# Designing a minibinder against a Rhizobium RelE/ParE toxin

The target is a RelE/ParE family toxin from a type II toxin-antitoxin system of Rhizobium.

Target sequence: MVAYRFYARADEAQDKIWSDTVEASGEKPADACILGLHAYLQRLCRDRLIWRRLPQRLAVQRSAYIGRYEHHYVFLREFDSGDLGVMSVLQNV

Starting binder: SEEEERDRRLAAELAGKIRALVREKGIDPSIVRYLRRRLANYPDISPAEKNSIILELLKVRADELEALNQ

Folding the sequences together gives this model.
């Protein structure tokens, strides 16, 4: 079973995205945003063909993948276990 | 346009943050040149967006360097 795990920076980014979205739009849109991100990550874990179509090798020291979910870039890597690592999340400027 | 001007100003601001982070954390500046070359293949990503992506990857790199120094 493949899982996804968050780096500390990605956890912090999710908290900030939630807080900023609450301020701008309220709790319901903020919850929907975070739940949608997790559903997107679950879909990547289920279907490696989607994962393999993402851009690769943007990080100099190891393979990095960049996914896009709505207005966010999601910075991804693969652990040796096959689990998906979420290194950070960046809201589009 | 106003959108292009705003993007250019933000791109310049982010470029400054990139340079500061590289200097502060001792990151190899060739990493930034490599990332810029790779992102040149994505013309639909604006200059400010490209610099935001670079800055975020450098922040992840800086976290890794700090962990090694513990």
């Amino acid at each position: 079973m493949v899982a996804y795990r968050f780096y500390a920076r990605a956890d912090e980014a999710q908290d900030k995205i939630w807080s900023d979205t609450v301020e701008a739009s309220g709790e319901k849109p903020a919850d929907a945003c975070i739940l949608g991100l997790h559903a997107y990550l679950q879909r990547l874990c289920r279907d490696r063909l989607i994962w393999r179509r993402l851009p690769q090798r943007l990080a100099v020291q190891r393979s990095a993948y960049i996914g896009r979910y709505e207005h966010h870039y999601v910075f991804l890597r693969e652990f040796d276990s096959g689990d998906l690592g979420v290194m950070s999340v960046l809201q589009n400027v | 346009s106003e959108e292009e001007e705003r993007d250019r100003r933000l791109a310049a601001e982010l470029a400054g943050k990139i340079r500061a982070l590289v200097r502060e954390k001792g990151i190899d500046p060739s990493i930034v040149r490599y990332l810029r070359r790779r992102l040149a293949n994505y013309p639909d990503i604006s200059p400010a967006e490209k610099n935001s992506i670079i800055l975020e990857l450098l922040k992840v790199r800086a976290d890794e360097l700090e962990a090694l120094n513990q």

Every structure and every verdict on binding here comes from computation, not measurement.

## Design 1: A67E

Q: What happens when Ala67, in the binder's third helix, becomes glutamate?

A: A67E comes out behind the starting design in the prediction. Alanine has no steady target partner, and glutamate only grazes the target's Tyr7. Binder Glu49 gains contact with target Tyr73, so the contacts leave the setback unexplained.

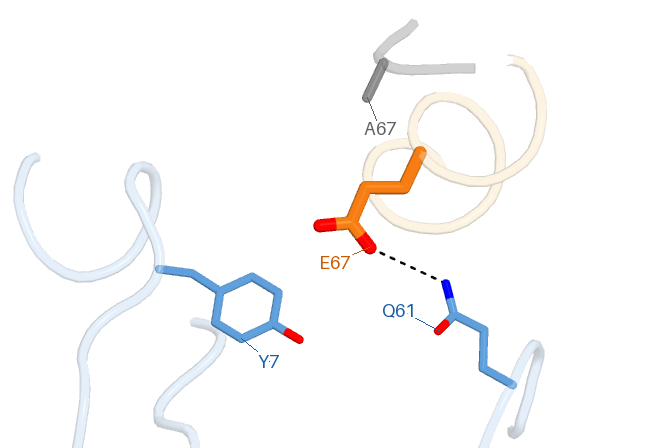
A67E near target Tyr7 and Gln61, with the old side chain gray, the new one orange and target residues blue. These views use one predicted model apiece and draw its polar contacts as dashes; the text follows the consensus of the predictions, so the two can differ.

## Design 2: K59W

Q: How does tryptophan fare in place of Lys59, on the same helix?

A: K59W is computed to be strongly unfavorable. Lysine rests against the target's Arg9, whereas the mutant cannot be placed reliably on the target. A bulky ring may not fit where a flexible chain does.

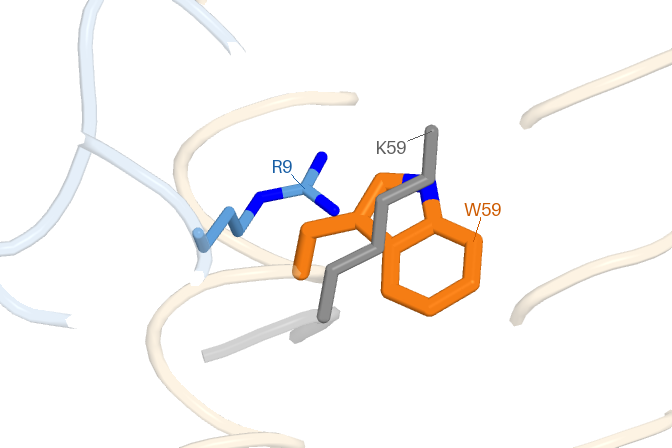
K59W beside target Arg9.

## Design 3: E56Y

Q: What if Glu56, in the third helix, becomes tyrosine?

A: With E56Y, binding is far less likely, by the model. Glutamate lies against target Phe75 and Ser88 and hydrogen-bonds to the serine. Tyrosine yields no dependable complex, perhaps because its ring cannot reproduce that polar fit.

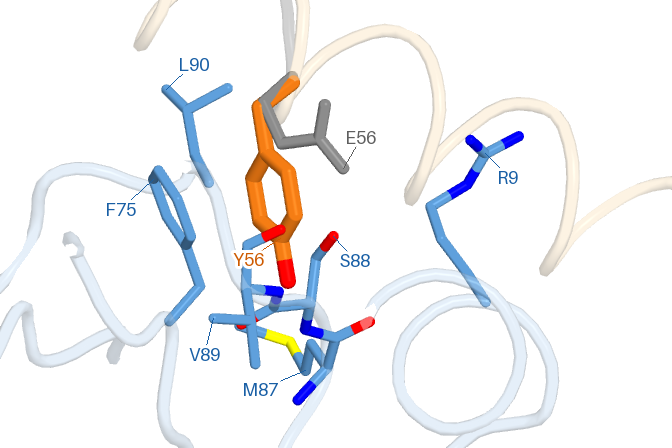
E56Y laid onto the earlier design's pose, with target Arg9, Phe75, Met87, Ser88, Val89 and Leu90.

## Design 4: E49P

Q: What does proline do in place of the third helix's Glu49?

A: E49P falls behind in the prediction. Glutamate lightly brushes target Arg68, Tyr73, Asn92 and Val93, while proline brushes only Tyr73 and Asn92. Losing reach and a polar tip may be the cost.

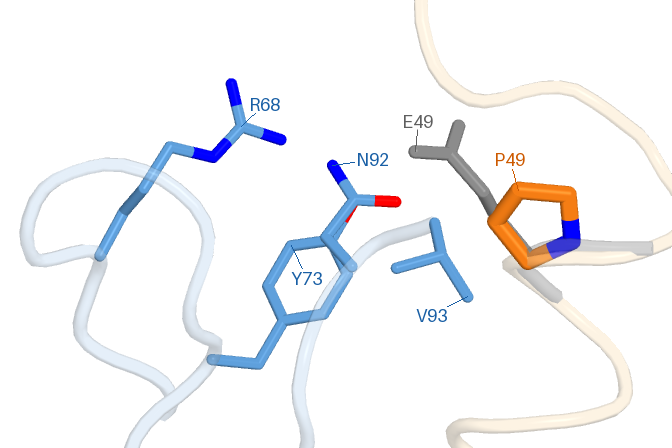
E49P with target Arg68, Tyr73, Asn92 and Val93.

## Design 5: R61P

Q: And proline farther along that helix, at Arg61?

A: The model rates R61P much less likely to bind. Arginine has no lasting target contact, yet the mutant finds no convincing placement. Proline probably disrupts the helix that carries most of the interface.

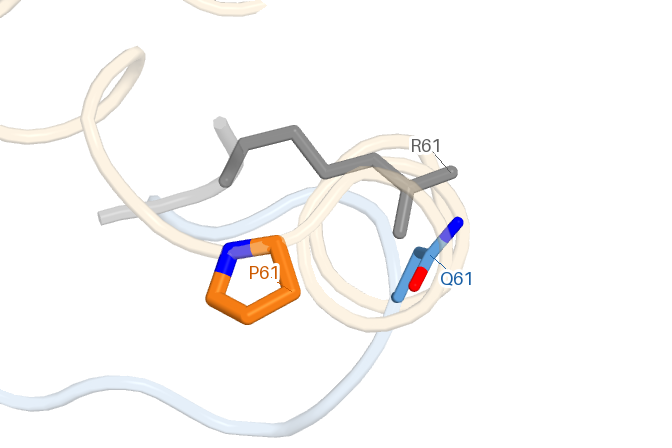
R61P laid onto the earlier design's pose, near target Gln61.

## Design 6: R38F and E64Q

Q: What follows when second-helix Arg38 becomes phenylalanine and third-helix Glu64 becomes glutamine?

A: R38F with E64Q comes out far ahead in the prediction and becomes the incumbent, the design on which further mutations are made. Arg38 only skims target Gln56, Arg57 and Leu58, while Phe38 settles against the nonpolar Leu54 and Pro55. Position 64 trades a salt bridge with target Arg62 for contact with target Tyr7, Val60 and Met87.

Binder Leu65 and Leu68 also reach target Val60, and binder Glu49 meets target Tyr73. Burying more nonpolar surface plausibly helps, though this design cannot divide the credit between its mutations.

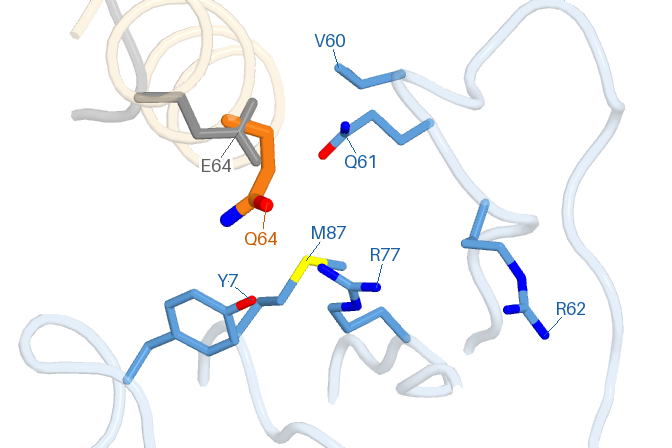
E64Q among target Tyr7, Val60, Gln61, Arg62, Arg77 and Met87.

## Design 7: Q64E

Q: What if Gln64 returns to glutamate while Phe38 stays?

A: Q64E is computed to be unfavorable. Glutamate still touches target Val60 and Met87 and forms a salt bridge with Arg77, but loses Tyr7. This partly nonpolar patch seems to prefer a neutral amide, even with a charge partner available.

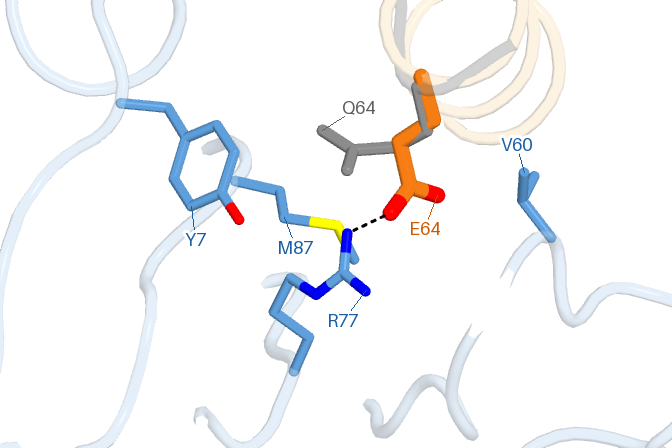
Q64E with target Tyr7, Val60, Arg77 and Met87.

## Design 8: D63S

Q: How does serine compare with Asp63 in the third helix?

A: D63S lands far behind the incumbent in the prediction. Aspartate's salt bridge to target Arg9 disappears, serine finds no steady partner, and binder Gln64 loses target Tyr7 and Met87. New salt bridges, from binder Glu56 to Arg9 and binder Glu49 to target Arg68, apparently do not compensate.

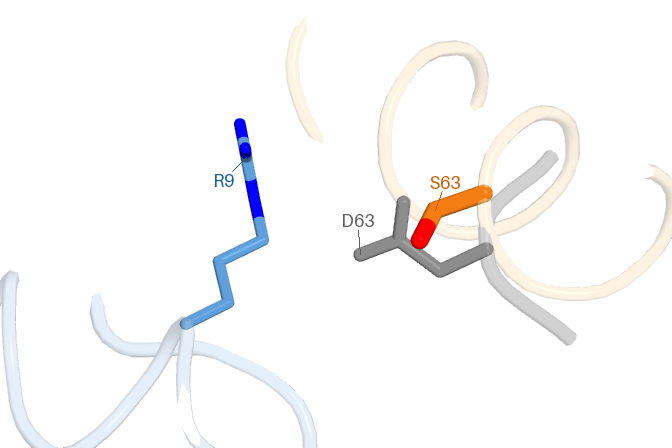
D63S beside target Arg9.

## Design 9: L57V and K59F

Q: What comes of changing the third helix's Leu57 to valine and Lys59 to phenylalanine?

A: Together, L57V and K59F are computed to be highly unfavorable. Position 57 still touches target Phe75, and position 59 target Arg9. However, binder Asp63 loses its bridge to Arg9 and binder Gln64 loses target Tyr7, while the substitute bridges seen with D63S reappear. That shared rearrangement may explain the drop, but neither mutation can be singled out.

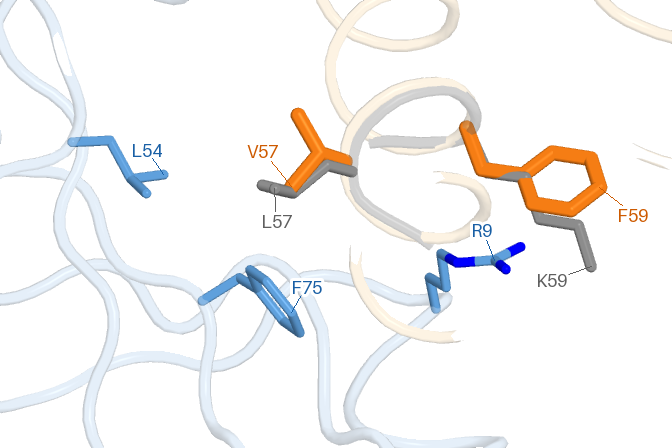
L57V and K59F with target Arg9, Leu54 and Phe75.

## Design 10: I45V

Q: What happens when Ile45, in a binder loop, shortens to valine?

A: I45V comes out about level in the prediction, and the incumbent stays. Both side chains merely graze target Tyr73, so the missing carbon seems to matter little.

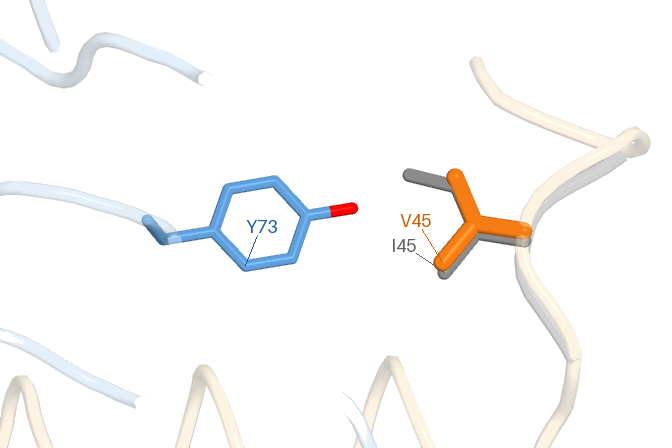
I45V beside target Tyr73.

## Design 11: K59R and Q64E

Q: How does arginine at binder position 59 combine with glutamate at 64?

A: The K59R and Q64E design is less likely to bind, by the model. Arginine, like lysine, puts positive charge near target Arg9, but lacks lysine's packing against it. Glu64 again swaps target Tyr7 for a bridge to Arg77. Since Q64E is unfavorable alone, the effect of K59R is uncertain.

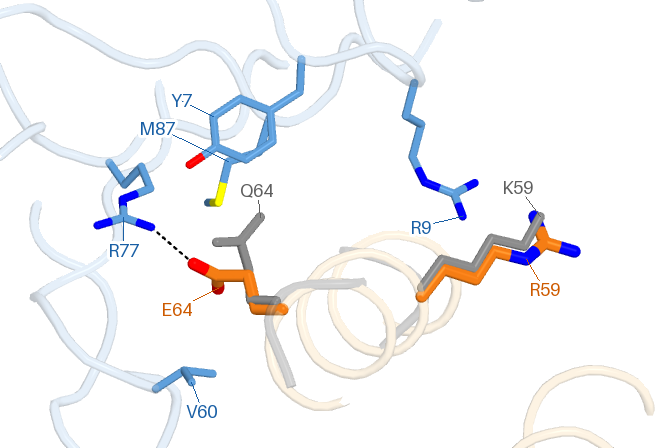
K59R and Q64E with target Tyr7, Arg9, Val60, Arg77 and Met87.

## Design 12: E49Q

Q: What if the binder's Glu49 becomes glutamine?

A: E49Q is computed to be favorable and joins the incumbent. Glutamate hydrogen-bonds to target Tyr73 and Asn92. Glutamine nestles against both and against Val93, hydrogen-bonding to the Val93 backbone. An amide can donate hydrogen bonds as well as accept them, which may suit this end of the target chain.

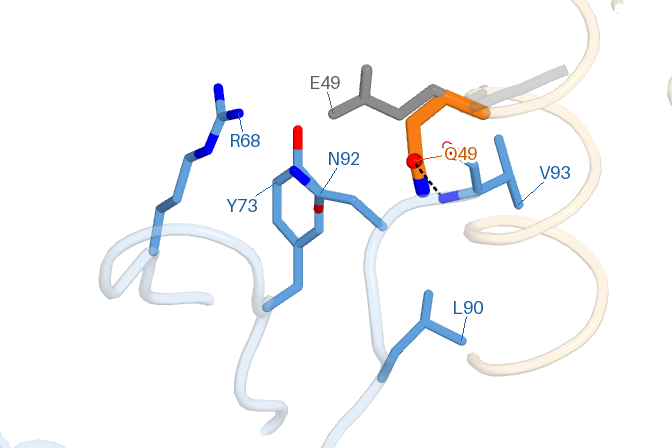
E49Q among target Arg68, Tyr73, Leu90, Asn92 and Val93.

## Design 13: E56L

Q: How does leucine fare in place of binder Glu56?

A: The prediction puts E56L far behind. Glutamate fits against target Phe75, Ser88 and Leu90, whereas leucine leaves the binder without a reliable placement. Despite the nonpolar neighbors, the hydrogen bond to Ser88 or the charge appears important.

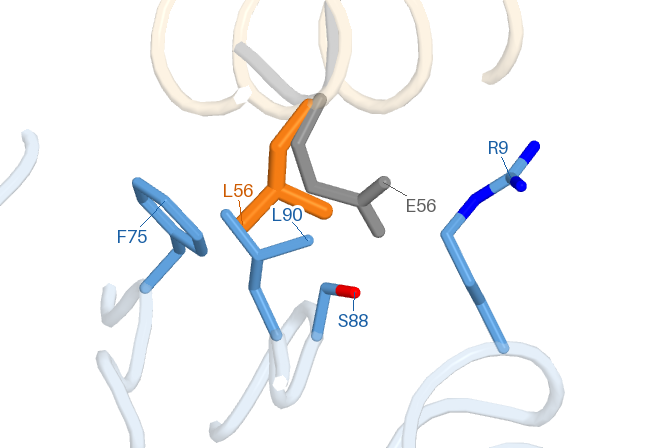
E56L laid onto the earlier design's pose, with target Arg9, Phe75, Ser88 and Leu90.

## Design 14: Q49V

Q: What does valine do in place of binder Gln49?

A: By the model, Q49V makes binding much less likely. Valine keeps target Tyr73 and Asn92 but loses Val93 and its backbone hydrogen bond. It is probably too short and nonpolar, and new contacts elsewhere, with target Leu54, Leu58 and Leu90, do not make up the difference.

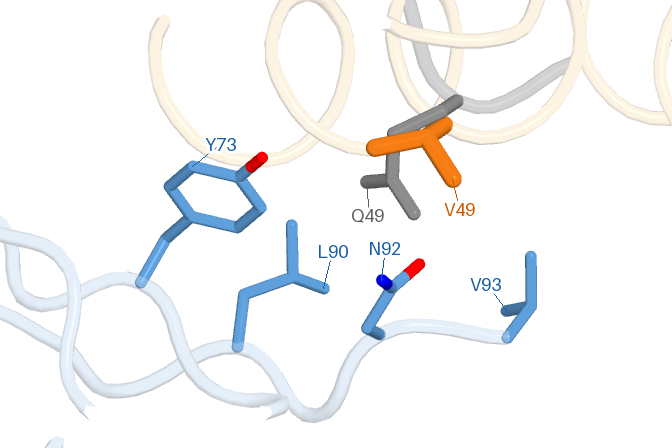
Q49V with target Tyr73, Leu90, Asn92 and Val93.

## Design 15: L57G

Q: What happens when binder Leu57 becomes glycine?

A: L57G comes out ahead in the prediction and is carried forward. Leucine presses on target Phe75, while glycine only skims Phe75 and Leu58. Binder Ile53 also loses Phe75, but binder Leu35, Phe38 and Ile45 gain target Pro55, Ile66 and Tyr73, respectively. Although glycine usually destabilizes helices, removing bulk here may let the second helix and following loop settle closer.

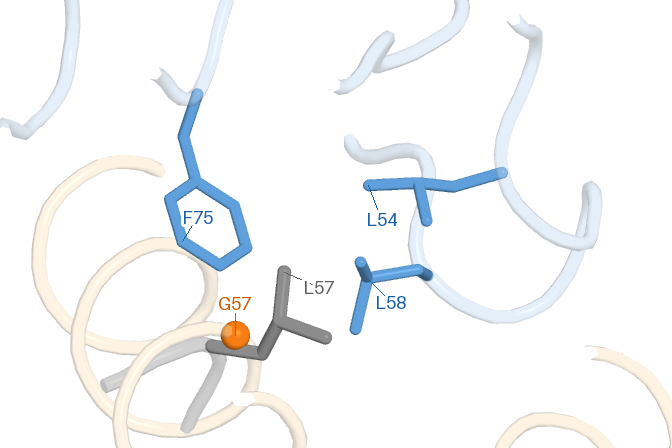
L57G with target Leu54, Leu58 and Phe75.

## Design 16: D28E and E56Q

Q: What if Asp28, in a binder loop, becomes glutamate while Glu56 becomes glutamine?

A: D28E with E56Q is computed to be strongly unfavorable. In the incumbent, Asp28 forms a salt bridge with target Arg57, and Glu56 hydrogen-bonds to target Ser88. The mutant gives no trustworthy complex. This echoes the other replacements of Glu56, though D28E could also be responsible.

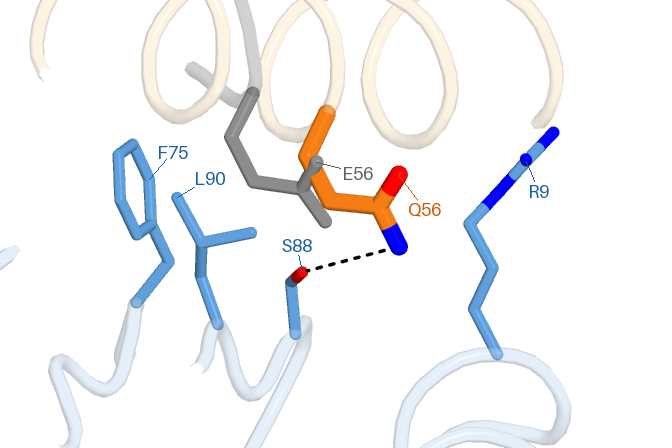
E56Q with target Arg9, Phe75, Ser88 and Leu90.

## R38F, E49Q, L57G and E64Q together

Design 15, carrying these four mutations, is the best overall. It comes out far ahead of the start in the prediction, with a confidently modelled interface.

Final binder: SEEEERDRRLAAELAGKIRALVREKGIDPSIVRYLRRFLANYPDISPAQKNSIILEGLKVRADQLEALNQ

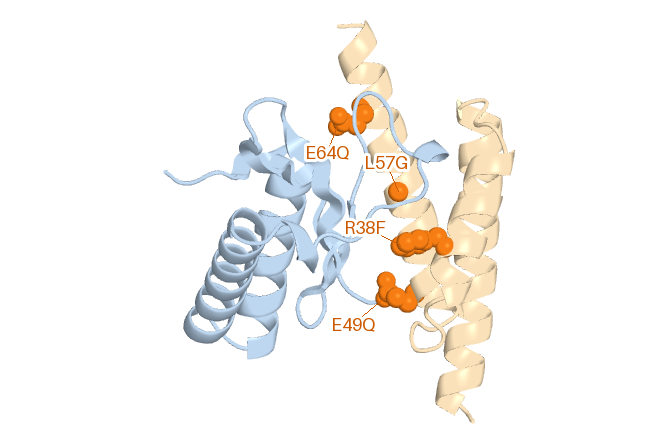
The final complex, with the target pale blue, the binder pale orange and side chains changed from the start as orange spheres.

## What this target wants from a binder

The predictions favor a third helix with specific polar side chains: glutamine at 56's upstream neighbor on the helix face, position 49, reaching the target's Val93 backbone; glutamate at 56 for target Ser88; aspartate at 63 for target Arg9; and neutral glutamine at 64 against target Tyr7, Val60 and Met87. At 59, no tested replacement improves on lysine.

They also favor nonpolar cover around these positions. In the best design, binder Leu35 and Phe38 meet the target loop around Pro55, binder Val60 meets target Phe75 and Met87, and binder Leu65 and Leu68 meet target Val60. Glycine at 57 seems to leave useful room.

The predictions argue against proline in the third helix, aromatic bulk at 59, short nonpolar residues at 49, glutamate at 64 or 67, and replacing Glu56 or Asp63, even when new salt bridges form elsewhere.